# Antibody contacts on the surface of quinol monooxygenase YgiN

The surface of quinol monooxygenase YgiN covered by this antibody Fv consisted of two helical segments, bordered by strand and loop residues. It mixed hydrophobic side chains with polar and charged ones.

Target sequence: MFVVTVSIEVNAGQVDAFLPLMLQNARASLSSEPGCRQFDVYTNPERPEAVFLFEVYDSAAAFDAHLSSDHFKQFDRVTAEMIASKQVETFTEVQG

Starting antibody: VH: EVHLVESGGALVKPGGSLKLSCAASGFTISGYAMSWVRQTPDKRLEWVATINHDGSEKYYPDSVKGQFTISRDNAKNTLYLQMSSLKSEDTAMYYCSIPISLDTKYWGQGTSVTVSS VL: DVLMTQTPLSLPVSLGDQASISCKSSQSLPEVFVKYAFEWYLQKPGQSPKLLVYKISDRVSGVPDRFSGSGSGTDFTLKISRVEAEDLGTYYCFQIFADSSAFGGGTKLEIK

The two are predicted to dock like this:
Amino acid sequence: MFVVTVSIEVNAGQVDAFLPLMLQNARASLSSEPGCRQFDVYTNPERPEAVFLFEVYDSAAAFDAHLSSDHFKQFDRVTAEMIASKQVETFTEVQG
Amino acid sequence: EVHLVESGGALVKPGGSLKLSCAASGFTISGYAMSWVRQTPDKRLEWVATINHDGSEKYYPDSVKGQFTISRDNAKNTLYLQMSSLKSEDTAMYYCSIPISLDTKYWGQGTSVTVSS
Amino acid sequence: DVLMTQTPLSLPVSLGDQASISCKSSQSLPEVFVKYAFEWYLQKPGQSPKLLVYKISDRVSGVPDRFSGSGSGTDFTLKISRVEAEDLGTYYCFQIFADSSAFGGGTKLEIK
């Protein structure tokens, strides 16, 4: 398993526009990418511009396929003007 | 109070290079995407580059990819466009722009680039 | 390559006339992305372009309700129900695409 977490700060007043676009990207990833196992979108009422993603892929290569997909590229290009900051972290499952 | 000022436009020969600057005042550009748009003498508008909030992603049309480089220095509150291998079709007024929100976009007044022998 | 085909290129009117400007994109996008990616701009002589309509149909604050944007898919229209002198200038549509962004060729709205 290959886990990706994304912490996004959306520009002030733009979260209501951003969320439908992110949900479309999440739905497309789950339906069109055989290697995407989970794609969850979270908000925090106390930090209204904060959006957190929890993503699970079969492998690092499956995550690379996500980044190369048409639905991600479209999401990325349209939302570029809405994102104030973004941090991406990746984790590999510990075998045991 | 938001103000964008482009500079660095000049008359250059074909094959030459030029670096444009866009200085912002009245707000801090960090956290915002920014773009360069050019207007050719026939009044057509052409998007030429976009850069995301921290400069980690850059976007270009095929027509200038490999020829132009957008960059930013958030500490100096400034956007740049490095142009190389300039051609006569690059003659235009070059504007920088910044989308603060969906309904609020600022544009500078432009800087003129002329490519002529 | 993505094109925005804007018609007409020149639109002579009398004050008080209705005006209609059309843009057609060469590429179809999912509706949710088109909505947040499509805009209209007005450029008056000697000025930079200014945002007039965003999200296909939403007017920027201070834009009169005689301006009406509409459209879906690849076809978009800007209408002015009664042209006033302050409406004269060049109108451009604009759309963001995954691998590009494009303006229409412009429509010069001018007095007959």

Residues are numbered sequentially along each chain, not by an antibody convention. No binding measurements enter this account; every structure and outcome was predicted.

## The central loops and the target's strand edge

Trial 1 combined heavy-chain L102S with light-chain P30S. The leucine had grazed target Q14, A17 and M82, and the proline target Q74. The predicted effect on binding was detrimental. Heavy-chain S102 no longer reached M82, while light-chain S30 only brushed target Q24 and Q74. Lost hydrophobic surface or a looser loop may have been responsible.

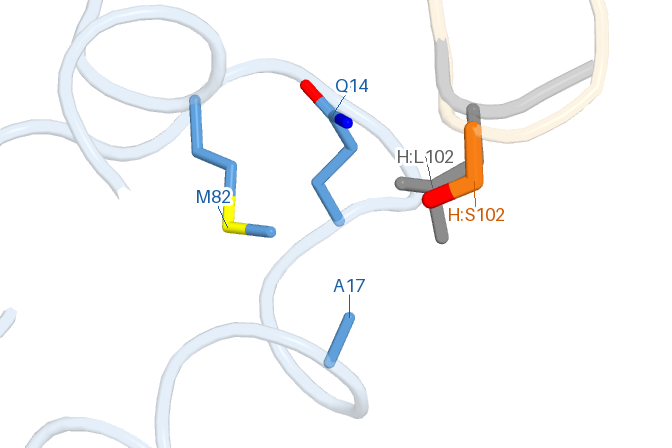
Heavy-chain L102S is shown with the old side chain in gray, the new one in orange, and target Q14, A17 and M82 in blue. Each close-up shows one of several predicted models, with close polar atoms joined by dashes; the text follows the consensus of the predictions, so the two can differ.

Trial 2 changed the same lightly engaged leucine through heavy-chain L102E and added light-chain I96L, where isoleucine had rested against target R77 and V78. The expected effect on affinity was unfavorable, so the starting design remained the current lead. The glutamate skimmed target Q14 and A17, and the new leucine kept both packing partners. A charge without a partner may have been costly.

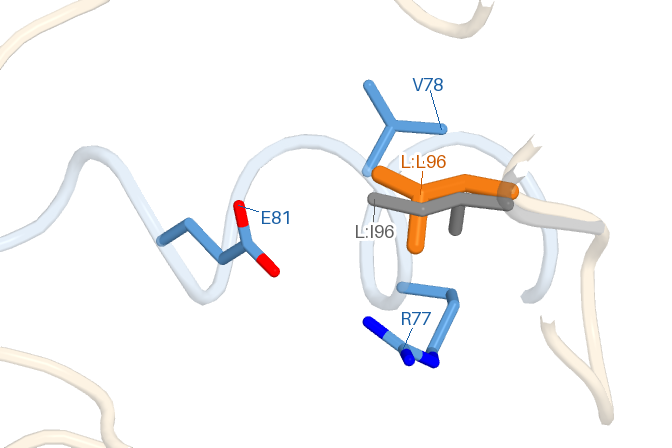
Light-chain I96L is shown beside target R77, V78 and E81.

Trial 3 paired heavy-chain G31R with light-chain A37G. The glycine had made glancing contact with target N11, I83 and A84, and the alanine with target V78. The pair was modelled as affinity-enhancing and was carried forward. Heavy-chain R31 formed a salt bridge with target E9, made a backbone hydrogen bond to N11 and lay against A84. Light-chain G37 had no steady contact, although light-chain I96 gained a backbone hydrogen bond to target Q74. The arginine's reach and charge offered the likeliest explanation, but neither change was tested alone.

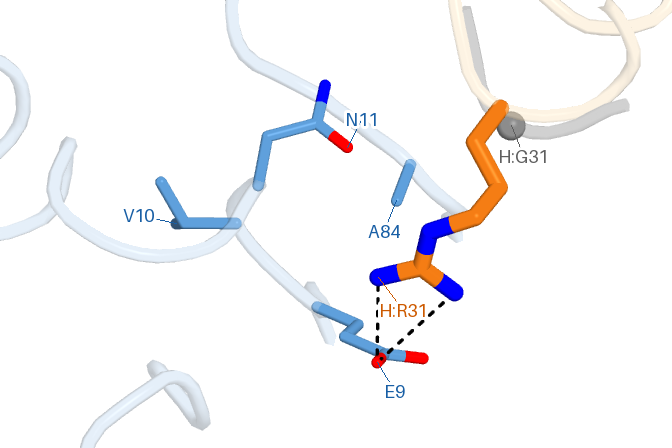
Heavy-chain G31R is shown with target E9, V10, N11 and A84.

Trial 4 introduced heavy-chain R31N and L102I with light-chain Y36S. The arginine had engaged target E9, N11 and A84, the leucine A17, and the tyrosine A17 and L21. After these changes, predicted affinity was lower. The asparagine retained only A84 and the serine only L21, while the isoleucine made marginal contacts. Backbone hydrogen bonds to target Q14 and Q74 also disappeared, so several losses probably contributed.

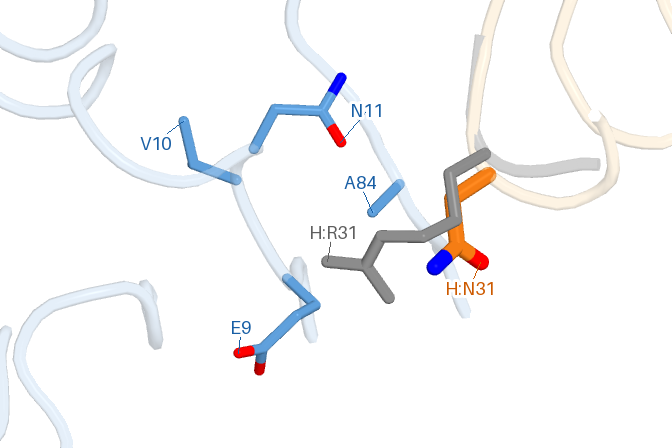
Heavy-chain R31N is shown with target E9, V10, N11 and A84.

## The helical face

Trial 5 made heavy-chain A33S, at an alanine that sat against target E81. Binding was predicted to weaken relative to the current lead. The serine scarcely reached target A80 and E81, and light-chain E39 now lay near the like-charged E81. The hydroxyl may have disturbed a snug fit.

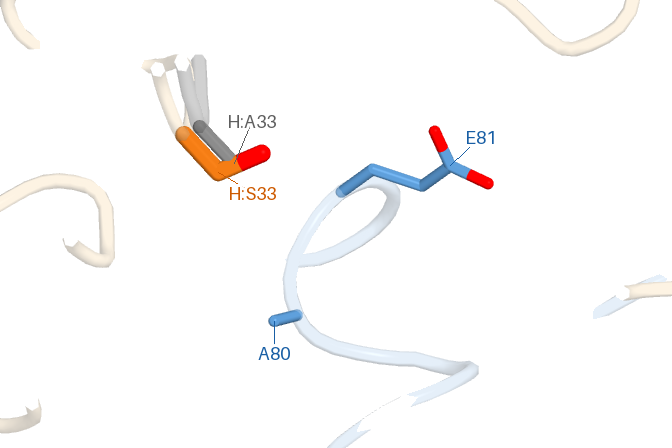
Heavy-chain A33S is shown beside target A80 and E81.

Trial 6 combined heavy-chain T50V with light-chain F33L and S100T. The threonine had hydrogen-bonded to target R77, which the serine grazed, and the phenylalanine had spanned target L21, Q24, Q74, F75 and V78. The antibody's modelled hold on the target was far weaker. Valine touched R77 without a hydrogen bond, leucine lost Q24 and F75, and light-chain T100 stayed peripheral. Two light-chain backbone bonds to Q74 vanished. Together, these losses apparently outweighed a new salt bridge between heavy-chain E57 and target K86.

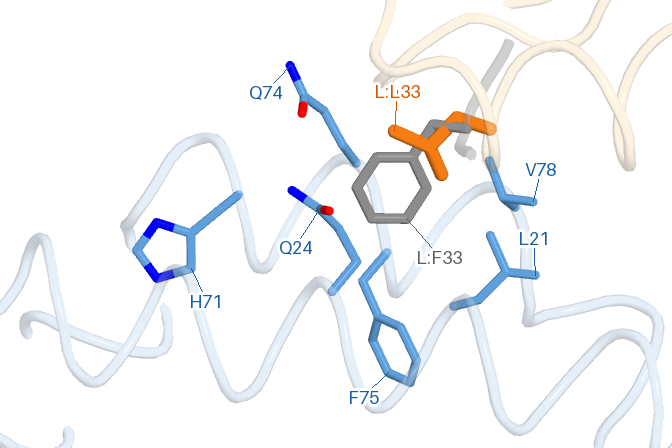
Light-chain F33L is shown among target L21, Q24, H71, Q74, F75 and V78.

Trial 7 tested light-chain I96L alone. The isoleucine had contacted target R77 and V78 and made a backbone hydrogen bond to Q74. The computed effect on binding was about neutral, and the change was not kept. Leucine preserved all three contacts, suggesting that either aliphatic shape fitted. This pointed to heavy-chain L102E as the liability in trial 2, although the backgrounds differed.

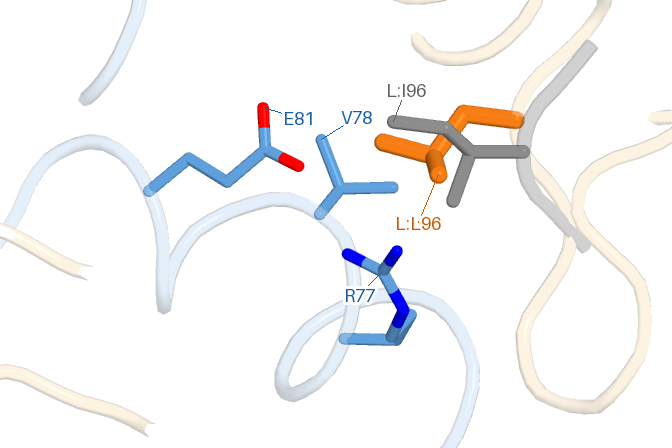
Light-chain I96L is shown with target R77, V78 and E81.

## Heavy-chain contacts with the strands and helix end

Trial 8 joined heavy-chain R31S and A33S. The arginine had engaged target E9, N11 and A84, and the alanine E81. The expected effect on affinity was detrimental. Heavy-chain S31 kept only A84, while S33 again made little contact with E81. The missing salt bridge may have contributed, but A33S had already been unfavorable alone.

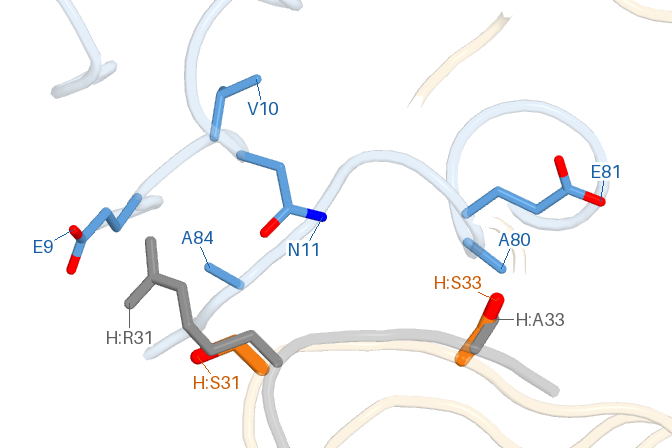
Heavy-chain R31S and A33S are shown with target E9, N11, A80, E81 and A84.

Trial 9 made heavy-chain Y32D, replacing a tyrosine that leaned on target N11. In the modelled complex, this was an affinity-reducing change. Aspartate hardly reached N11, and heavy-chain R31 lost its backbone bond to that residue. The ring had probably helped seat the loop.

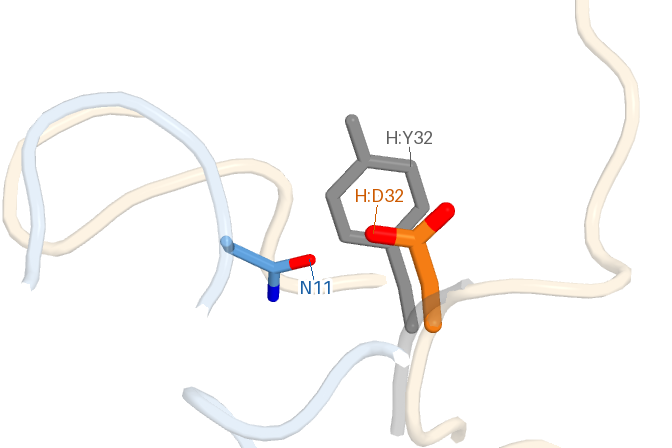
Heavy-chain Y32D is shown beside target N11.

Trial 10 made heavy-chain H53Y. The histidine had hydrogen-bonded to the backbone of target I83 and touched A84 and S85. After the change, predicted affinity was higher, and this variant became the current lead. Tyrosine covered all three residues and hydrogen-bonded to the backbone of target K86. Its greater length seemed to suit the extended strand.

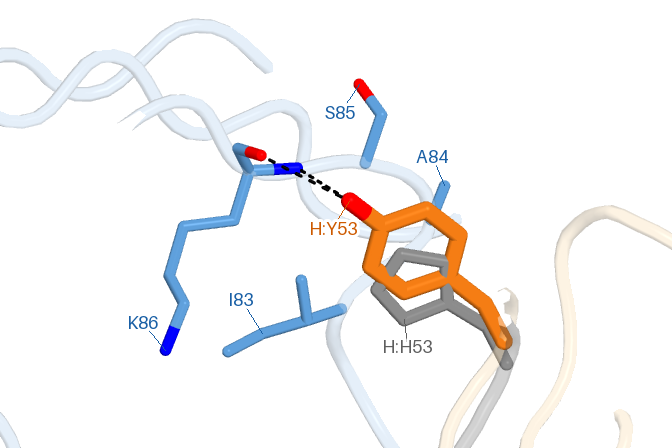
Heavy-chain H53Y is shown along target I83, A84, S85 and K86.

Trial 11 made heavy-chain P99S, at a proline resting on target E81. Computed binding was essentially unchanged relative to the current lead, and proline was retained. Serine kept the packing and added a hydrogen bond to E81. Bonds to target R77 and Q14 appeared elsewhere while one to N11 was lost. The cost of removing water from polar groups may have offset the gains.

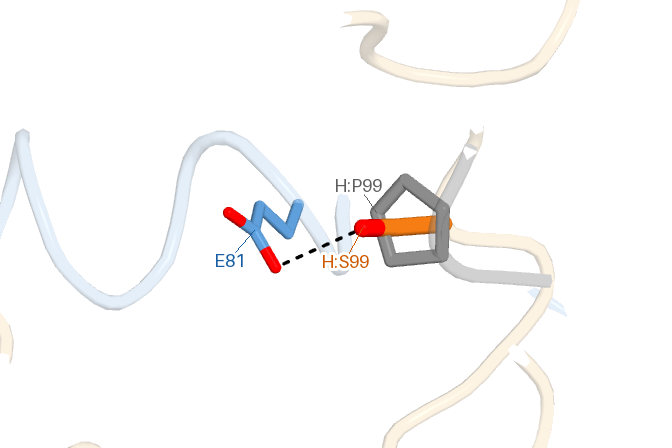
Heavy-chain P99S is shown beside target E81.

Trial 12 made heavy-chain Y53N, replacing the ring that lay along target I83 to K86. The antibody's predicted hold was far weaker. Asparagine touched only target A84, hydrogen-bonding to its backbone, and heavy-chain R31 lost its bond to target N11. A hydrogen bond apparently could not replace broad aromatic coverage.

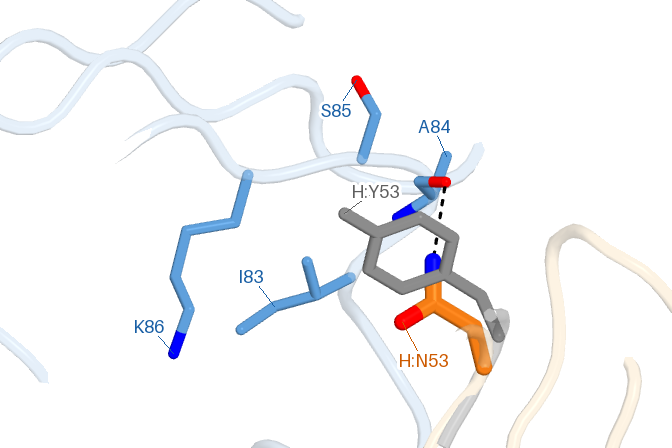
Heavy-chain Y53N is shown along target I83, A84, S85 and K86.

## Charged and hydrophobic patches on the helices

Trial 13 made heavy-chain Y59H. The tyrosine had hydrogen-bonded to target D76 and lain against D76, R77 and A80. The modelled effect on binding was detrimental. Histidine kept the hydrogen bond but packed only against R77. Heavy-chain E57 gained a salt bridge to target K86, while light-chain E39 approached target E81. Reduced packing by the smaller ring was a plausible cause.

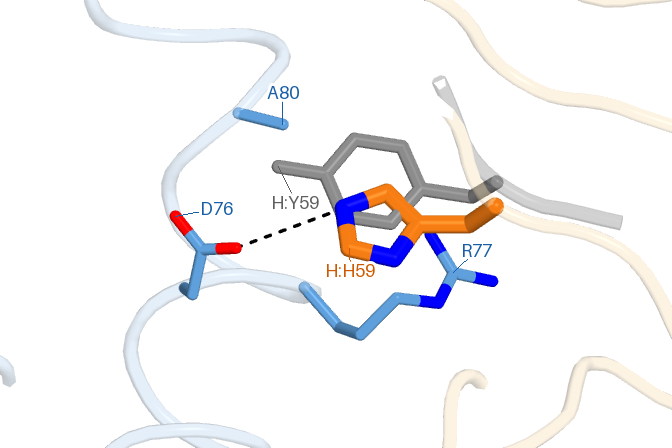
Heavy-chain Y59H is shown with target D76, R77 and A80.

Trial 14 combined heavy-chain E57S and I100L with light-chain S101D. The glutamate had sat near the like-charged target D76, the isoleucine had made a backbone hydrogen bond to target Q14, and the serine had hydrogen-bonded to target R77. The expected effect on affinity was beneficial, and all three changes were kept. Heavy-chain S57 had no steady contact and L100 only grazed Q14. Light-chain D101 formed a salt bridge with R77, which also gained contacts from heavy-chain T50. Better charge matching probably helped, although the contributions were not separated.

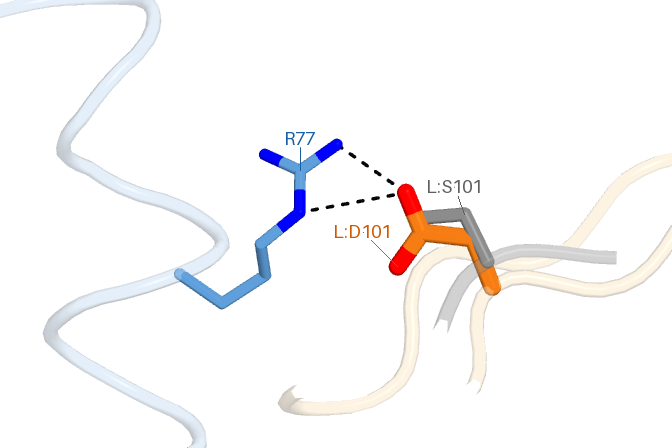
Light-chain S101D is shown beside target R77.

Trial 15 tested light-chain F33L alone, where the ring had touched target L21, Q24, Q74 and F75. The change was predicted to reduce affinity and was discarded. Leucine contacted target L21, Q74 and V78, and light-chain I96 and A98 lost their backbone bonds to Q74. The ring likely both bridged the helical segments and supported the neighboring antibody loop.

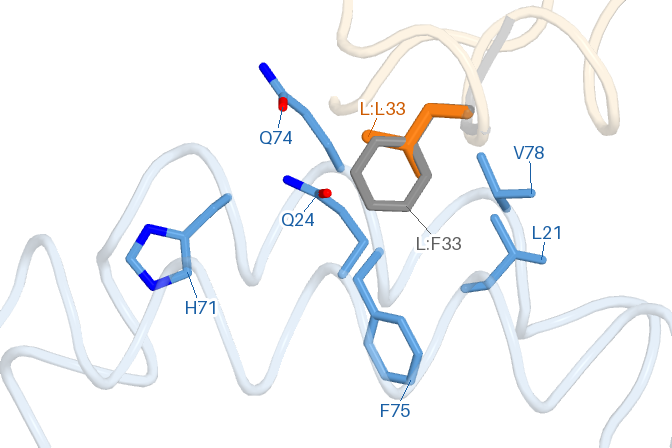
Light-chain F33L is shown with target L21, Q24, H71, Q74, F75 and V78.

## The interface as a whole

The best design carried heavy-chain G31R, H53Y, E57S and I100L with light-chain A37G and S101D. It was predicted to bind far better than the starting antibody, and its interface was modelled with confidence.

Final antibody: VH: EVHLVESGGALVKPGGSLKLSCAASGFTISRYAMSWVRQTPDKRLEWVATINYDGSSKYYPDSVKGQFTISRDNAKNTLYLQMSSLKSEDTAMYYCSIPLSLDTKYWGQGTSVTVSS VL: DVLMTQTPLSLPVSLGDQASISCKSSQSLPEVFVKYGFEWYLQKPGQSPKLLVYKISDRVSGVPDRFSGSGSGTDFTLKISRVEAEDLGTYYCFQIFADSDAFGGGTKLEIK

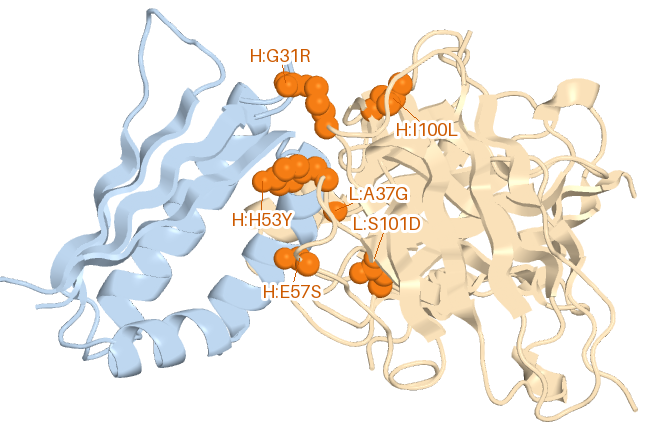
The final complex is shown with the target in pale blue, the antibody in pale orange, and side chains that differ from the start as orange spheres.

The clearest predictions, those from single changes, favored large aromatic side chains: heavy-chain Y53 along target I83 to K86, heavy-chain Y32 against target N11, heavy-chain Y59 over target D76 and R77, and light-chain F33 across the helices. They also favored alanine over serine at heavy-chain position 33, beside target E81, which paired with heavy-chain K105.

Combined changes suggested a preference for complementary charge, with heavy-chain R31 facing target E9, light-chain D101 facing target R77, and a neutral residue at heavy-chain position 57. Light-chain I96L and heavy-chain P99S were tolerated. The predictions argued against shrinking the aromatic contacts, especially at heavy-chain position 53, and, less certainly, against replacing heavy-chain T50 or L102.